Redesigning a nanobody against ImmR

The nanobody covers a patch of helices and adjoining loops, where acidic side chains lie beside hydrophobic ones, on ImmR, an HTH-type transcriptional regulator from Bacillota. All structures and outcomes here are computed predictions, with no experiment behind them.

Target sequence: MKFQRIQDLRIDNDLTIKEISAMLGLHRDVYSRYEKGLRDFPIDILIKLADIYHCSIDYLVGRVDTK

Starting nanobody: EVQLVESGGGVVQPGGSLRLSCAASGFTVSTAGMYWYRQAAGIERELIASIARRGRPIYVDSVKGRFTISRDNSENTMYLQMNSLRAEDTGLYYCTARVRRRGGGIDYDEDYWGQGTLVTVSS

Predicted complex (target, then binder):
């Protein structure tokens, strides 16, 4: 399942896939498959992304529109 | 011509502090994504802190709470305040800018790198 908000947050924070994947301790190909929706994000990775981008998991996955 | 010149590196004891500066020319720091990378011996460069054109600073876990990235638009300079330094913080610190360019009617980003400033944390 693809979560467009996650891609948008990365671009808005001026980060490449290589940069965000390194912050998460992932190979860039692994992160790229998650961001494209080819594989589902593990919960622990979603938690890390929420912390990095200073938002809720609900915002990341598009359940709410308020950050 | 875009140039980034780092300064402020040196030798410091564990628990000490240093402030790195990155003086920019050829672009305005407020219009670019700005980054600090570090490289320890035998390891690839790693991003440690970033400040987007618009947004809050982002840090890797290993420096969060100890390092602060900021920029001063009046001095056209980015800073990295490093507190509570540890031996594993030793390395060459690079300033990087991601500058939006326009060529042939197309917008693209171009990355520029400084020469690096050495930080040694040693007792």
């Amino acid at each position: 399942m693809k979560f467009q908000r996650i891609q948008d947050l990365r671009i808005d924070n001026d980060l490449t896939i290589k940069e965000i994947s390194a912050m998460l301790g992932l190979h860039r190909d692994v992160y790229s498959r998650y961001e494209k929706g080819l594989r589902d994000f593990p919960i622990d990775i979603l938690i890390k992304l929420a912390d990095i981008y200073h938002c809720s998991i609900d915002y990341l996955v598009g359940r709410v529109d308020t950050k | 011509e875009v140039q980034l010149v780092e300064s402020g590196g040196g030798v410091v004891q564990p628990g000490g502090s240093l402030r790195l500066s990155c003086a920019a020319s050829g672009f305005t720091v407020s219009t670019a994504g700005m980054y600090w990378y570090r490289q320890a011996a035998g390891i690839e460069r790693e991003l440690i802190a970033s400040i987007a054109r618009r947004g809050r600073p982002i840090y890797v876990d290993s420096v969060k709470g100890r390092f602060t990235i900021s920029r001063d638009n009046s001095e056209n300079t980015m800073y990295l305040q490093m507190n509570s330094l540890r031996a594993e913080d030793t390395g060459l610190y690079y300033c990087t800018a991601r500058v939006r360019r326009r060529g042939g009617g197309i917008d693209y980003d171009e990355d520029y790198w400084g020469q690096g400033t050495l930080v040694t944390v040693s007792s």

Residues are numbered sequentially along each chain, not by an antibody scheme. At the start, the binder's Tyr35 in CDR1, Arg53 in CDR2 and Arg98 in CDR3 all hydrogen-bond to target Asp14. Framework residues Tyr37 and Leu47 meet target Glu19, and Val60 rests on target Met23. Each mutant is made from the best design so far, called the current lead, which is initially the starting nanobody.

1. Q: The binder's Arg56, in CDR2, lies against target His54. What follows from changing arginine 56 to leucine? A: The prediction is about level, and the current lead stays. No reliable pose emerges for the mutant, but the tie suggests that this design does not depend on a positive charge here.

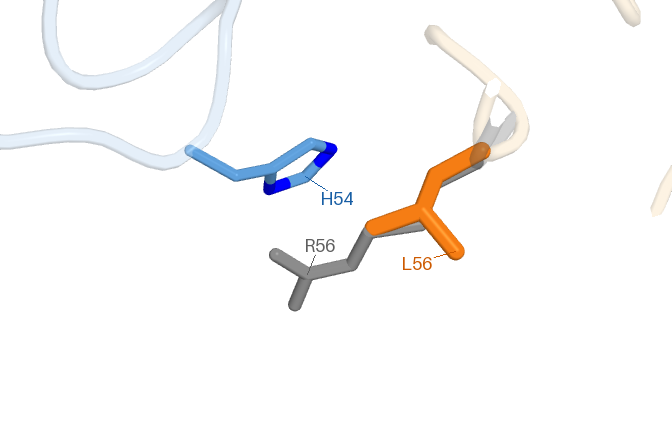
Arginine 56 to leucine, with the old side chain in gray, the new one in orange and target His54 in blue. Only one of the repeated predictions is pictured each time, with dashes for its possible hydrogen bonds; the text counts only contacts that most of the models share.

2. Q: Arg53 in CDR2 holds target Asp14 through a salt bridge and a backbone hydrogen bond. How does arginine 53 to lysine fare? A: It makes little difference by the score and is not adopted. Lysine's placement is uncertain, though it retains both the charge and the backbone chemistry of arginine.

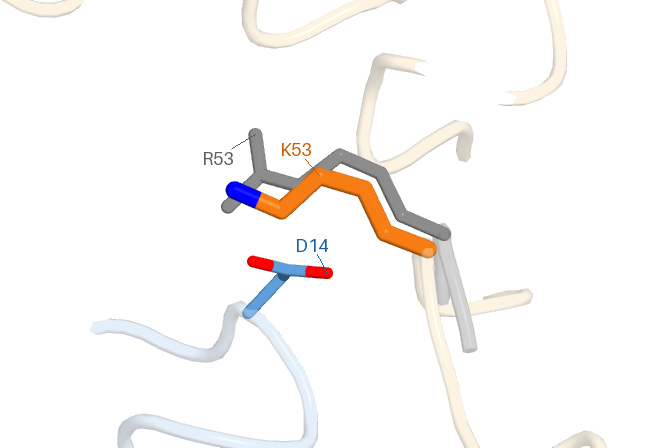
Arginine 53 to lysine, beside target Asp14.

3. Q: In CDR2, Ala52 sits against target Asn13 and Arg53 pairs with target Asp14. What if alanine 52 to lysine is combined with arginine 53 to leucine? A: The modelled interface deteriorates. With no dependable pose, crowding at position 52 and loss of the salt bridge are both possible causes, and they cannot be separated.

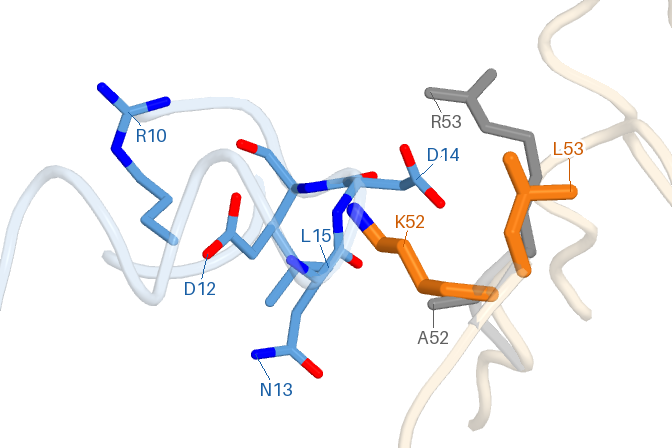
Alanine 52 to lysine and arginine 53 to leucine, laid onto the earlier pose near target Asp12, Asn13 and Asp14.

4. Q: Binder Tyr59 only grazes target Met23, whereas Arg53 bonds to target Asp14. What comes of arginine 53 to proline with tyrosine 59 to threonine? A: The mutant roughly ties with the current lead, which is retained. Proline has neither a charge nor a backbone NH, so a penalty would be unsurprising. The new contacts are unresolved and leave the tie unexplained.

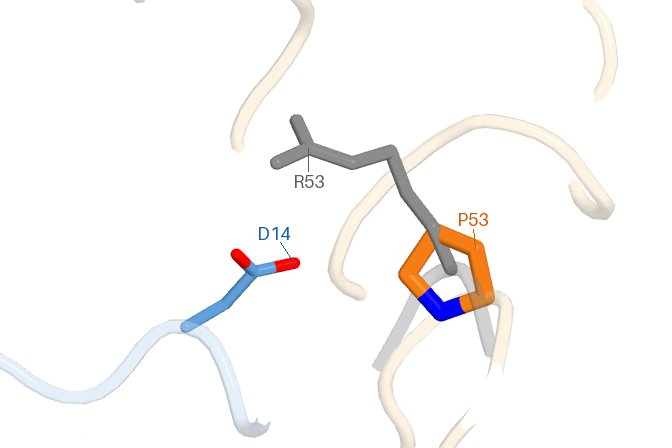
Arginine 53 to proline, next to target Asp14.

5. Q: Arg98 in CDR3 hydrogen-bonds to the backbone of target Asp14 and forms a salt bridge with target Glu19. What does arginine 98 to leucine do? A: It is expected to reduce affinity. The mutant cannot be placed with confidence, but a leucine side chain can make neither polar interaction, which probably accounts for the loss.

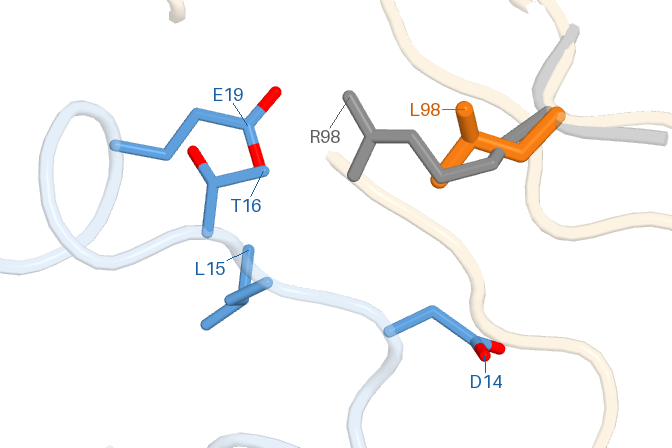
Arginine 98 to leucine, superimposed on the earlier pose with target Asp14 and Glu19.

6. Q: Arg54 in CDR2 brushes target Asp12, and Asp109 in CDR3 has no consistent target contact. How does arginine 54 to asparagine plus aspartate 109 to tyrosine compare? A: It comes out behind in the prediction. There is no trustworthy pose, and the sparse original contacts do not reveal which replacement matters.

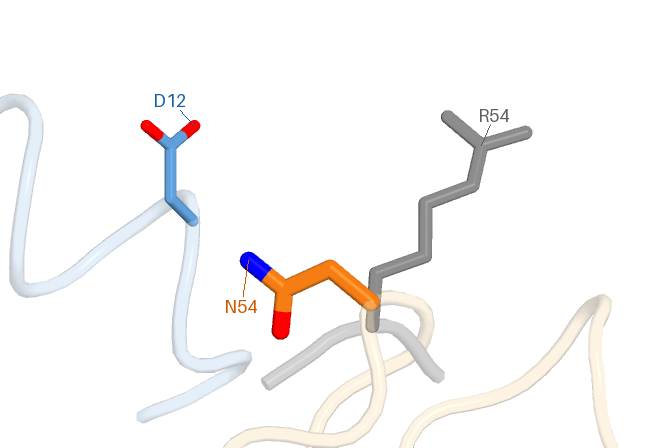
Arginine 54 to asparagine, near target Asp12.

7. Q: Ser50 in CDR2 makes marginal contact with target Leu15. What is the effect of serine 50 to glycine? A: The mutant is inferior by the score. Its binding geometry is unsettled, and so light a contact explains little. Glycine may loosen the backbone leading into the loop.

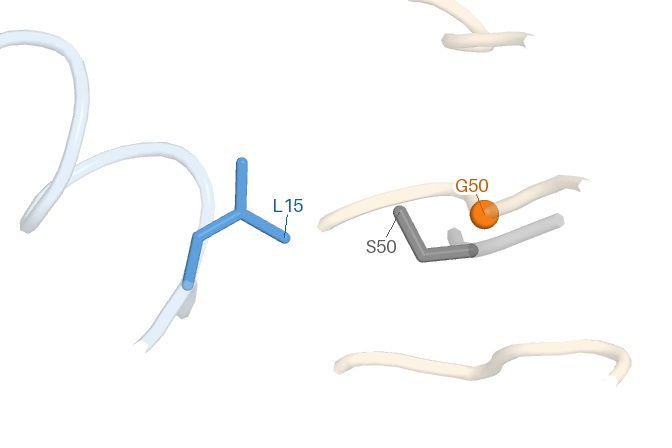
Serine 50 to glycine, beside target Leu15.

8. Q: Binder Tyr59 skims target Met23, while Arg98 links target Asp14 and Glu19. What happens with tyrosine 59 to tryptophan and arginine 98 to tyrosine? A: Together they are expected to reduce affinity. No firm pose is available. Tyrosine cannot supply arginine's salt bridge, which fits the leucine result at position 98, although the tryptophan may contribute.

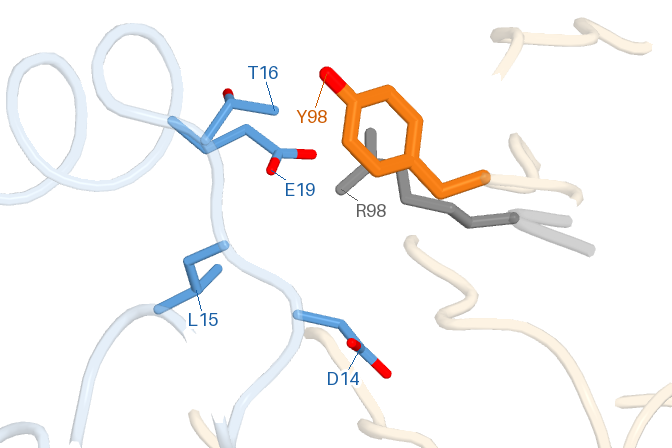
Arginine 98 to tyrosine, with target Asp14, Leu15, Thr16 and Glu19.

9. Q: Ile58 in CDR2 nestles among target Asn13, Met23, Ile52 and Tyr53. How does the interface respond to isoleucine 58 to phenylalanine? A: In the model, it deteriorates. The ring's position is uncertain, but since both residues are hydrophobic, size or shape is the likely difficulty.

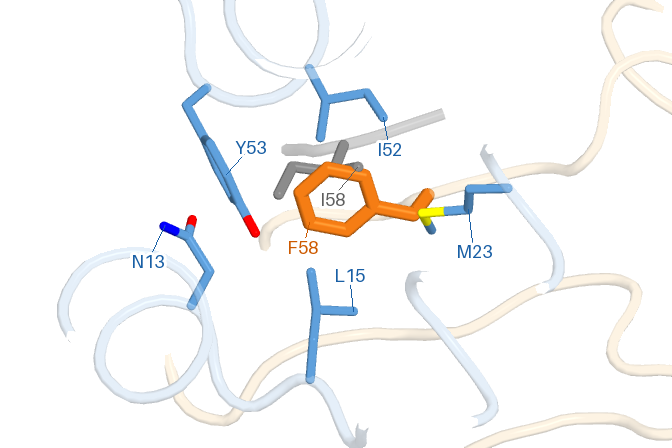
Isoleucine 58 to phenylalanine, among target Asn13, Leu15, Met23, Ile52 and Tyr53.

10. Q: Binder Ile58 occupies that largely hydrophobic patch, and Arg98 bonds to target Asp14 and Glu19. Where does isoleucine 58 to threonine with arginine 98 to lysine land? A: Behind the current lead in the prediction. The new contacts are unknown. Threonine offers less nonpolar surface, and lysine keeps the charge without arginine's array of hydrogen-bond donors, so either could be responsible.

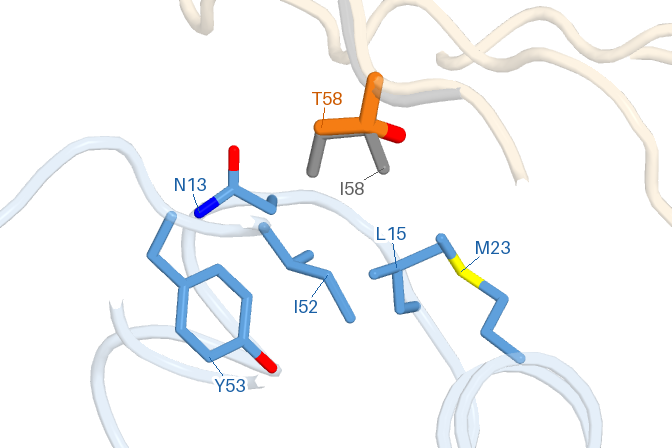
Isoleucine 58 to threonine, laid onto the earlier pose by target Met23, Ile52 and Tyr53.

11. Q: The methyl group of binder Ala52 meets target Asn13. What results from alanine 52 to histidine? A: This replacement is expected to reduce affinity. The model settles on no clear arrangement, but a plausible reading is that a ring needs more room than this site provides.

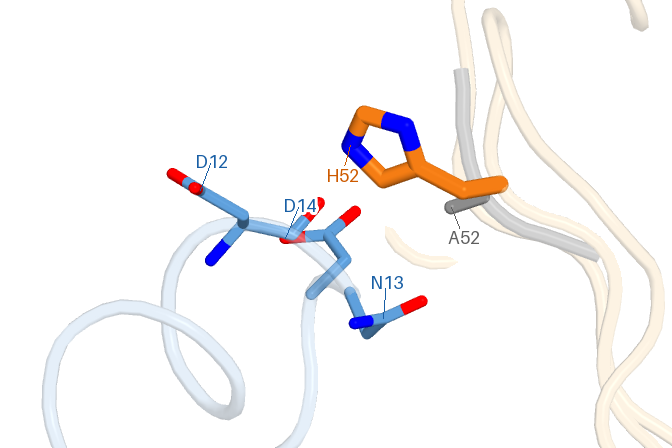
Alanine 52 to histidine, facing target Asp12, Asn13 and Asp14.

12. Q: In CDR2, Ser50 just reaches target Leu15 and Arg56 leans on target His54. How do serine 50 to arginine and arginine 56 to lysine perform together? A: The pair is inferior by the score. It yields no reliable pose. Position 56 has already tolerated leucine, so suspicion falls on the bulky Arg50, though that replacement is not tested alone.

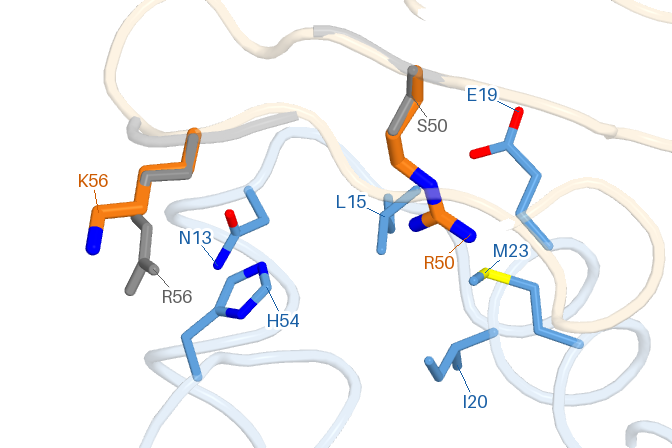
Serine 50 to arginine and arginine 56 to lysine, overlaid on the earlier pose with target Leu15, Glu19, Met23 and His54.

13. Q: Binder Ala52 and Ile58 both contact target Asn13, and Ile58 also meets target Met23, Ile52 and Tyr53. What about alanine 52 to leucine with isoleucine 58 to leucine? A: The modelled interface deteriorates, leaving the starting nanobody as the current lead. Neither leucine can be located reliably. Crowding at position 52 would fit the lysine and histidine mutants too, but altered branching at position 58 may also count.

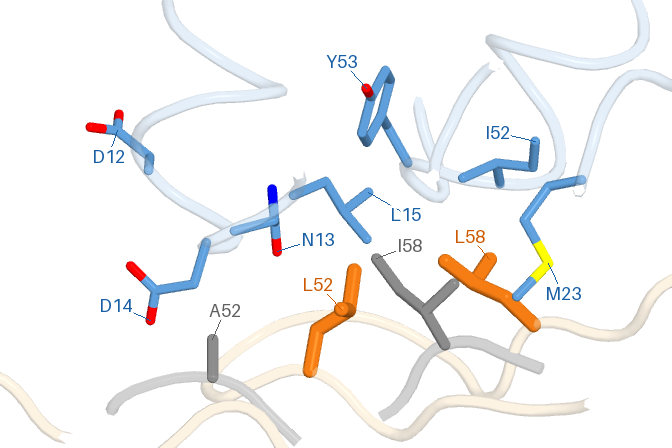
Alanine 52 to leucine and isoleucine 58 to leucine, with target Asn13, Asp14, Met23, Ile52 and Tyr53.

14. Q: Binder Arg54 lightly touches target Asp12, and Arg56 rests on target His54. What follows from arginine 54 to lysine with arginine 56 to tyrosine? A: The modelled interface improves, and both replacements enter the current lead. Lys54 forms a salt bridge with target Asp12, while Tyr56 only grazes target Asn13. Binder Pro57 loses its backbone hydrogen bond to target His54. The new charge pair may outweigh that loss, but this mutant cannot divide the credit between its replacements.

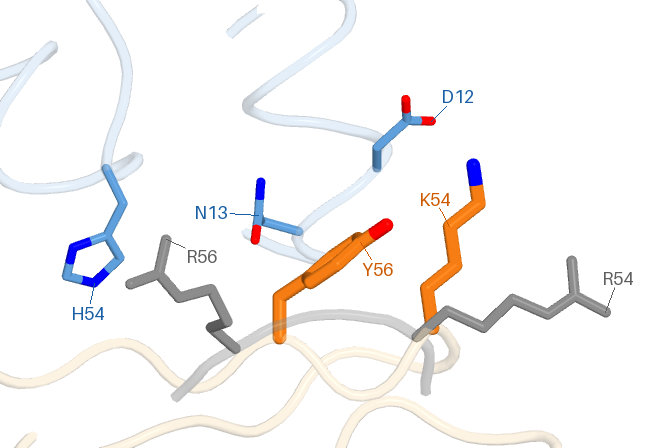
Arginine 54 to lysine and arginine 56 to tyrosine, near target Asp12, Asn13 and His54.

15. Q: Pro57 in CDR2 now makes only glancing contact with target His54. What does proline 57 to glutamate do? A: It comes out far ahead in the prediction and is carried forward. Glu57 itself hardly contacts His54, but its neighbours gain packing: binder Ala52 against target Asp14, and Lys54 and Tyr56 against target Asp12. The benefit therefore seems indirect, perhaps because removing proline's backbone constraint lets the loop settle against the target.

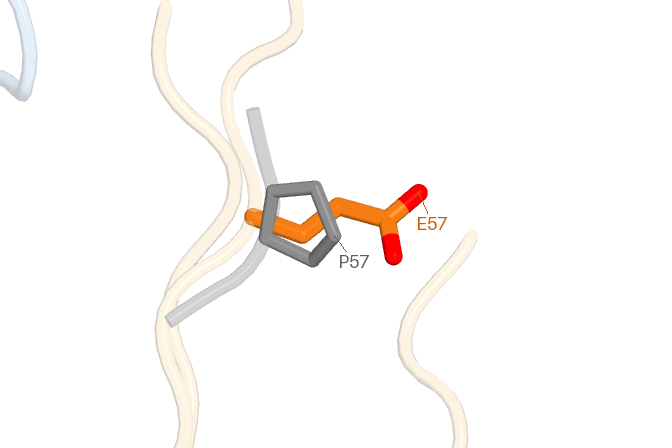
Proline 57 to glutamate, with no target residue close enough to be drawn.

16. Q: Binder Tyr56 now lies against target Asp12 and Asn13. How does tyrosine 56 to arginine, restoring the original residue, compare? A: It is inferior by the score, so tyrosine stays. Arg56 hydrogen-bonds to the backbone of target Tyr53 but comes close to the positive charge of target Lys67. Binder Lys54 also loses its packing on target Asp12, as does Ile58 on target Leu15. Repulsion and looser packing probably cost more than the hydrogen bond returns in this version of the loop.

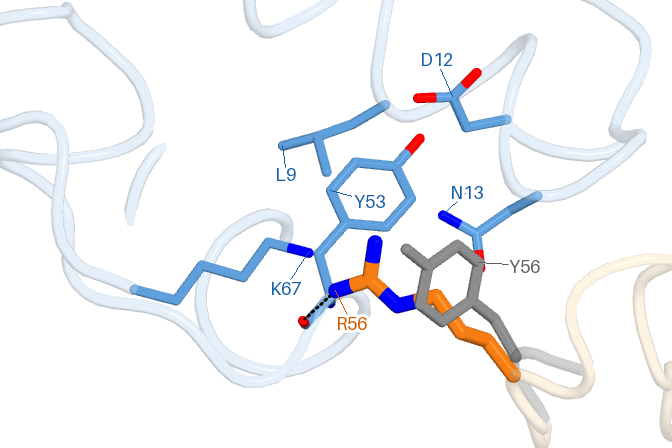
Tyrosine 56 to arginine, with target Asp12, Asn13, Tyr53 and Lys67.

17. Q: Binder Lys54 packs and pairs with target Asp12, while Arg98 engages target Asp14 and Glu19. What is the effect of lysine 54 to histidine with arginine 98 to methionine? A: It is expected to reduce affinity greatly, and the current lead stands. No dependable pose remains. Methionine is uncharged and histidine mostly so, which suggests that two salt bridges disappear at once, though their separate costs are unknown.

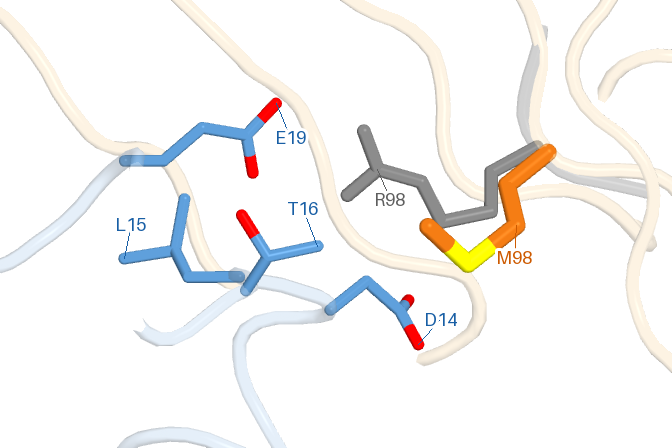
Arginine 98 to methionine, placed on the earlier pose beside target Asp14 and Glu19.

18. Q: Gly33 in CDR1 scarcely reaches target Asp14, and binder Tyr56 covers target Asp12 and Asn13. What comes of glycine 33 to alanine with tyrosine 56 to leucine? A: The mutant is superior by the score and becomes the current lead. Ala33 presses against target Asp14, and Leu56 against target Asn13 and Tyr53. Binder Tyr35 gains packing on target Glu19, and Leu47 on target Met23. In exchange, binder Tyr37 loses its hydrogen bond to Glu19, and Ile58 its packing on target Asn13 and Tyr53. A closer overall fit is a plausible reason. Leucine at position 56 makes little difference in the starting design, but the loop has since changed, so neither replacement can take sole credit.

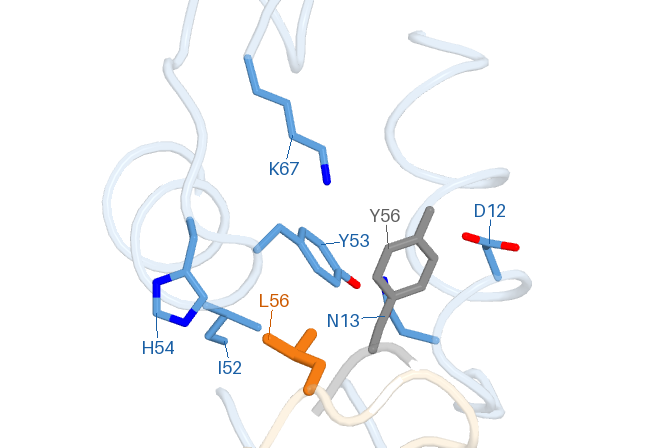
Tyrosine 56 to leucine, with target Asp12, Asn13, Tyr53 and His54.

The best design overall carries glycine 33 to alanine, arginine 54 to lysine, arginine 56 to leucine and proline 57 to glutamate. It comes out far ahead of the starting nanobody in the prediction, and its interface is modelled with confidence.

Final sequence: EVQLVESGGGVVQPGGSLRLSCAASGFTVSTAAMYWYRQAAGIERELIASIARKGLEIYVDSVKGRFTISRDNSENTMYLQMNSLRAEDTGLYYCTARVRRRGGGIDYDEDYWGQGTLVTVSS

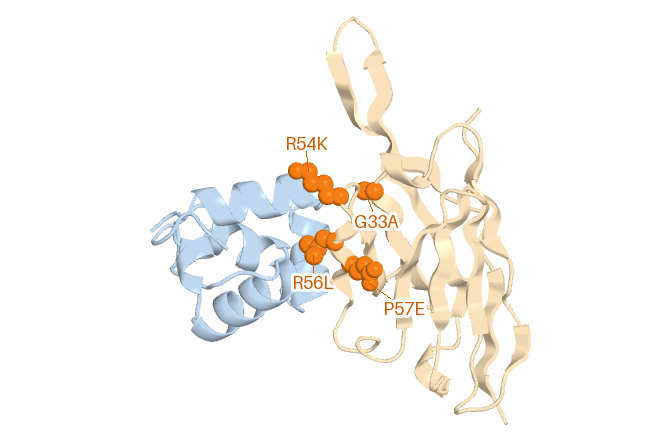
The whole final complex, with the target in pale blue, the binder in pale orange and the side chains that differ from the start as orange spheres.

The predictions favor a binder that meets the target's acidic residues with positive charges: Lys54 for target Asp12, Arg53 for Asp14 and Arg98 for Glu19. Arg98, like binder Tyr35, also hydrogen-bonds to the Asp14 backbone, and every mutant that replaces this arginine falls behind. Position 53 appears more forgiving, at least in the starting design.

Close to target Asn13 and Asp14, the favored side chains are small, with alanine at binder positions 33 and 52. The target's hydrophobic surface, formed by Leu15, Met23, Ile52 and Tyr53, is matched by the binder's aliphatic Leu47, Leu56, Ile58 and Val60. Glutamate in place of proline at position 57 brings a large predicted gain, apparently through its neighbours' contacts.

The predictions argue against enlarging binder Ala52, putting phenylalanine at position 58, replacing Ser50 with glycine or giving up Arg98. Once CDR2 carries Lys54 and Glu57, they also disfavor arginine at position 56, where its charge approaches target Lys67.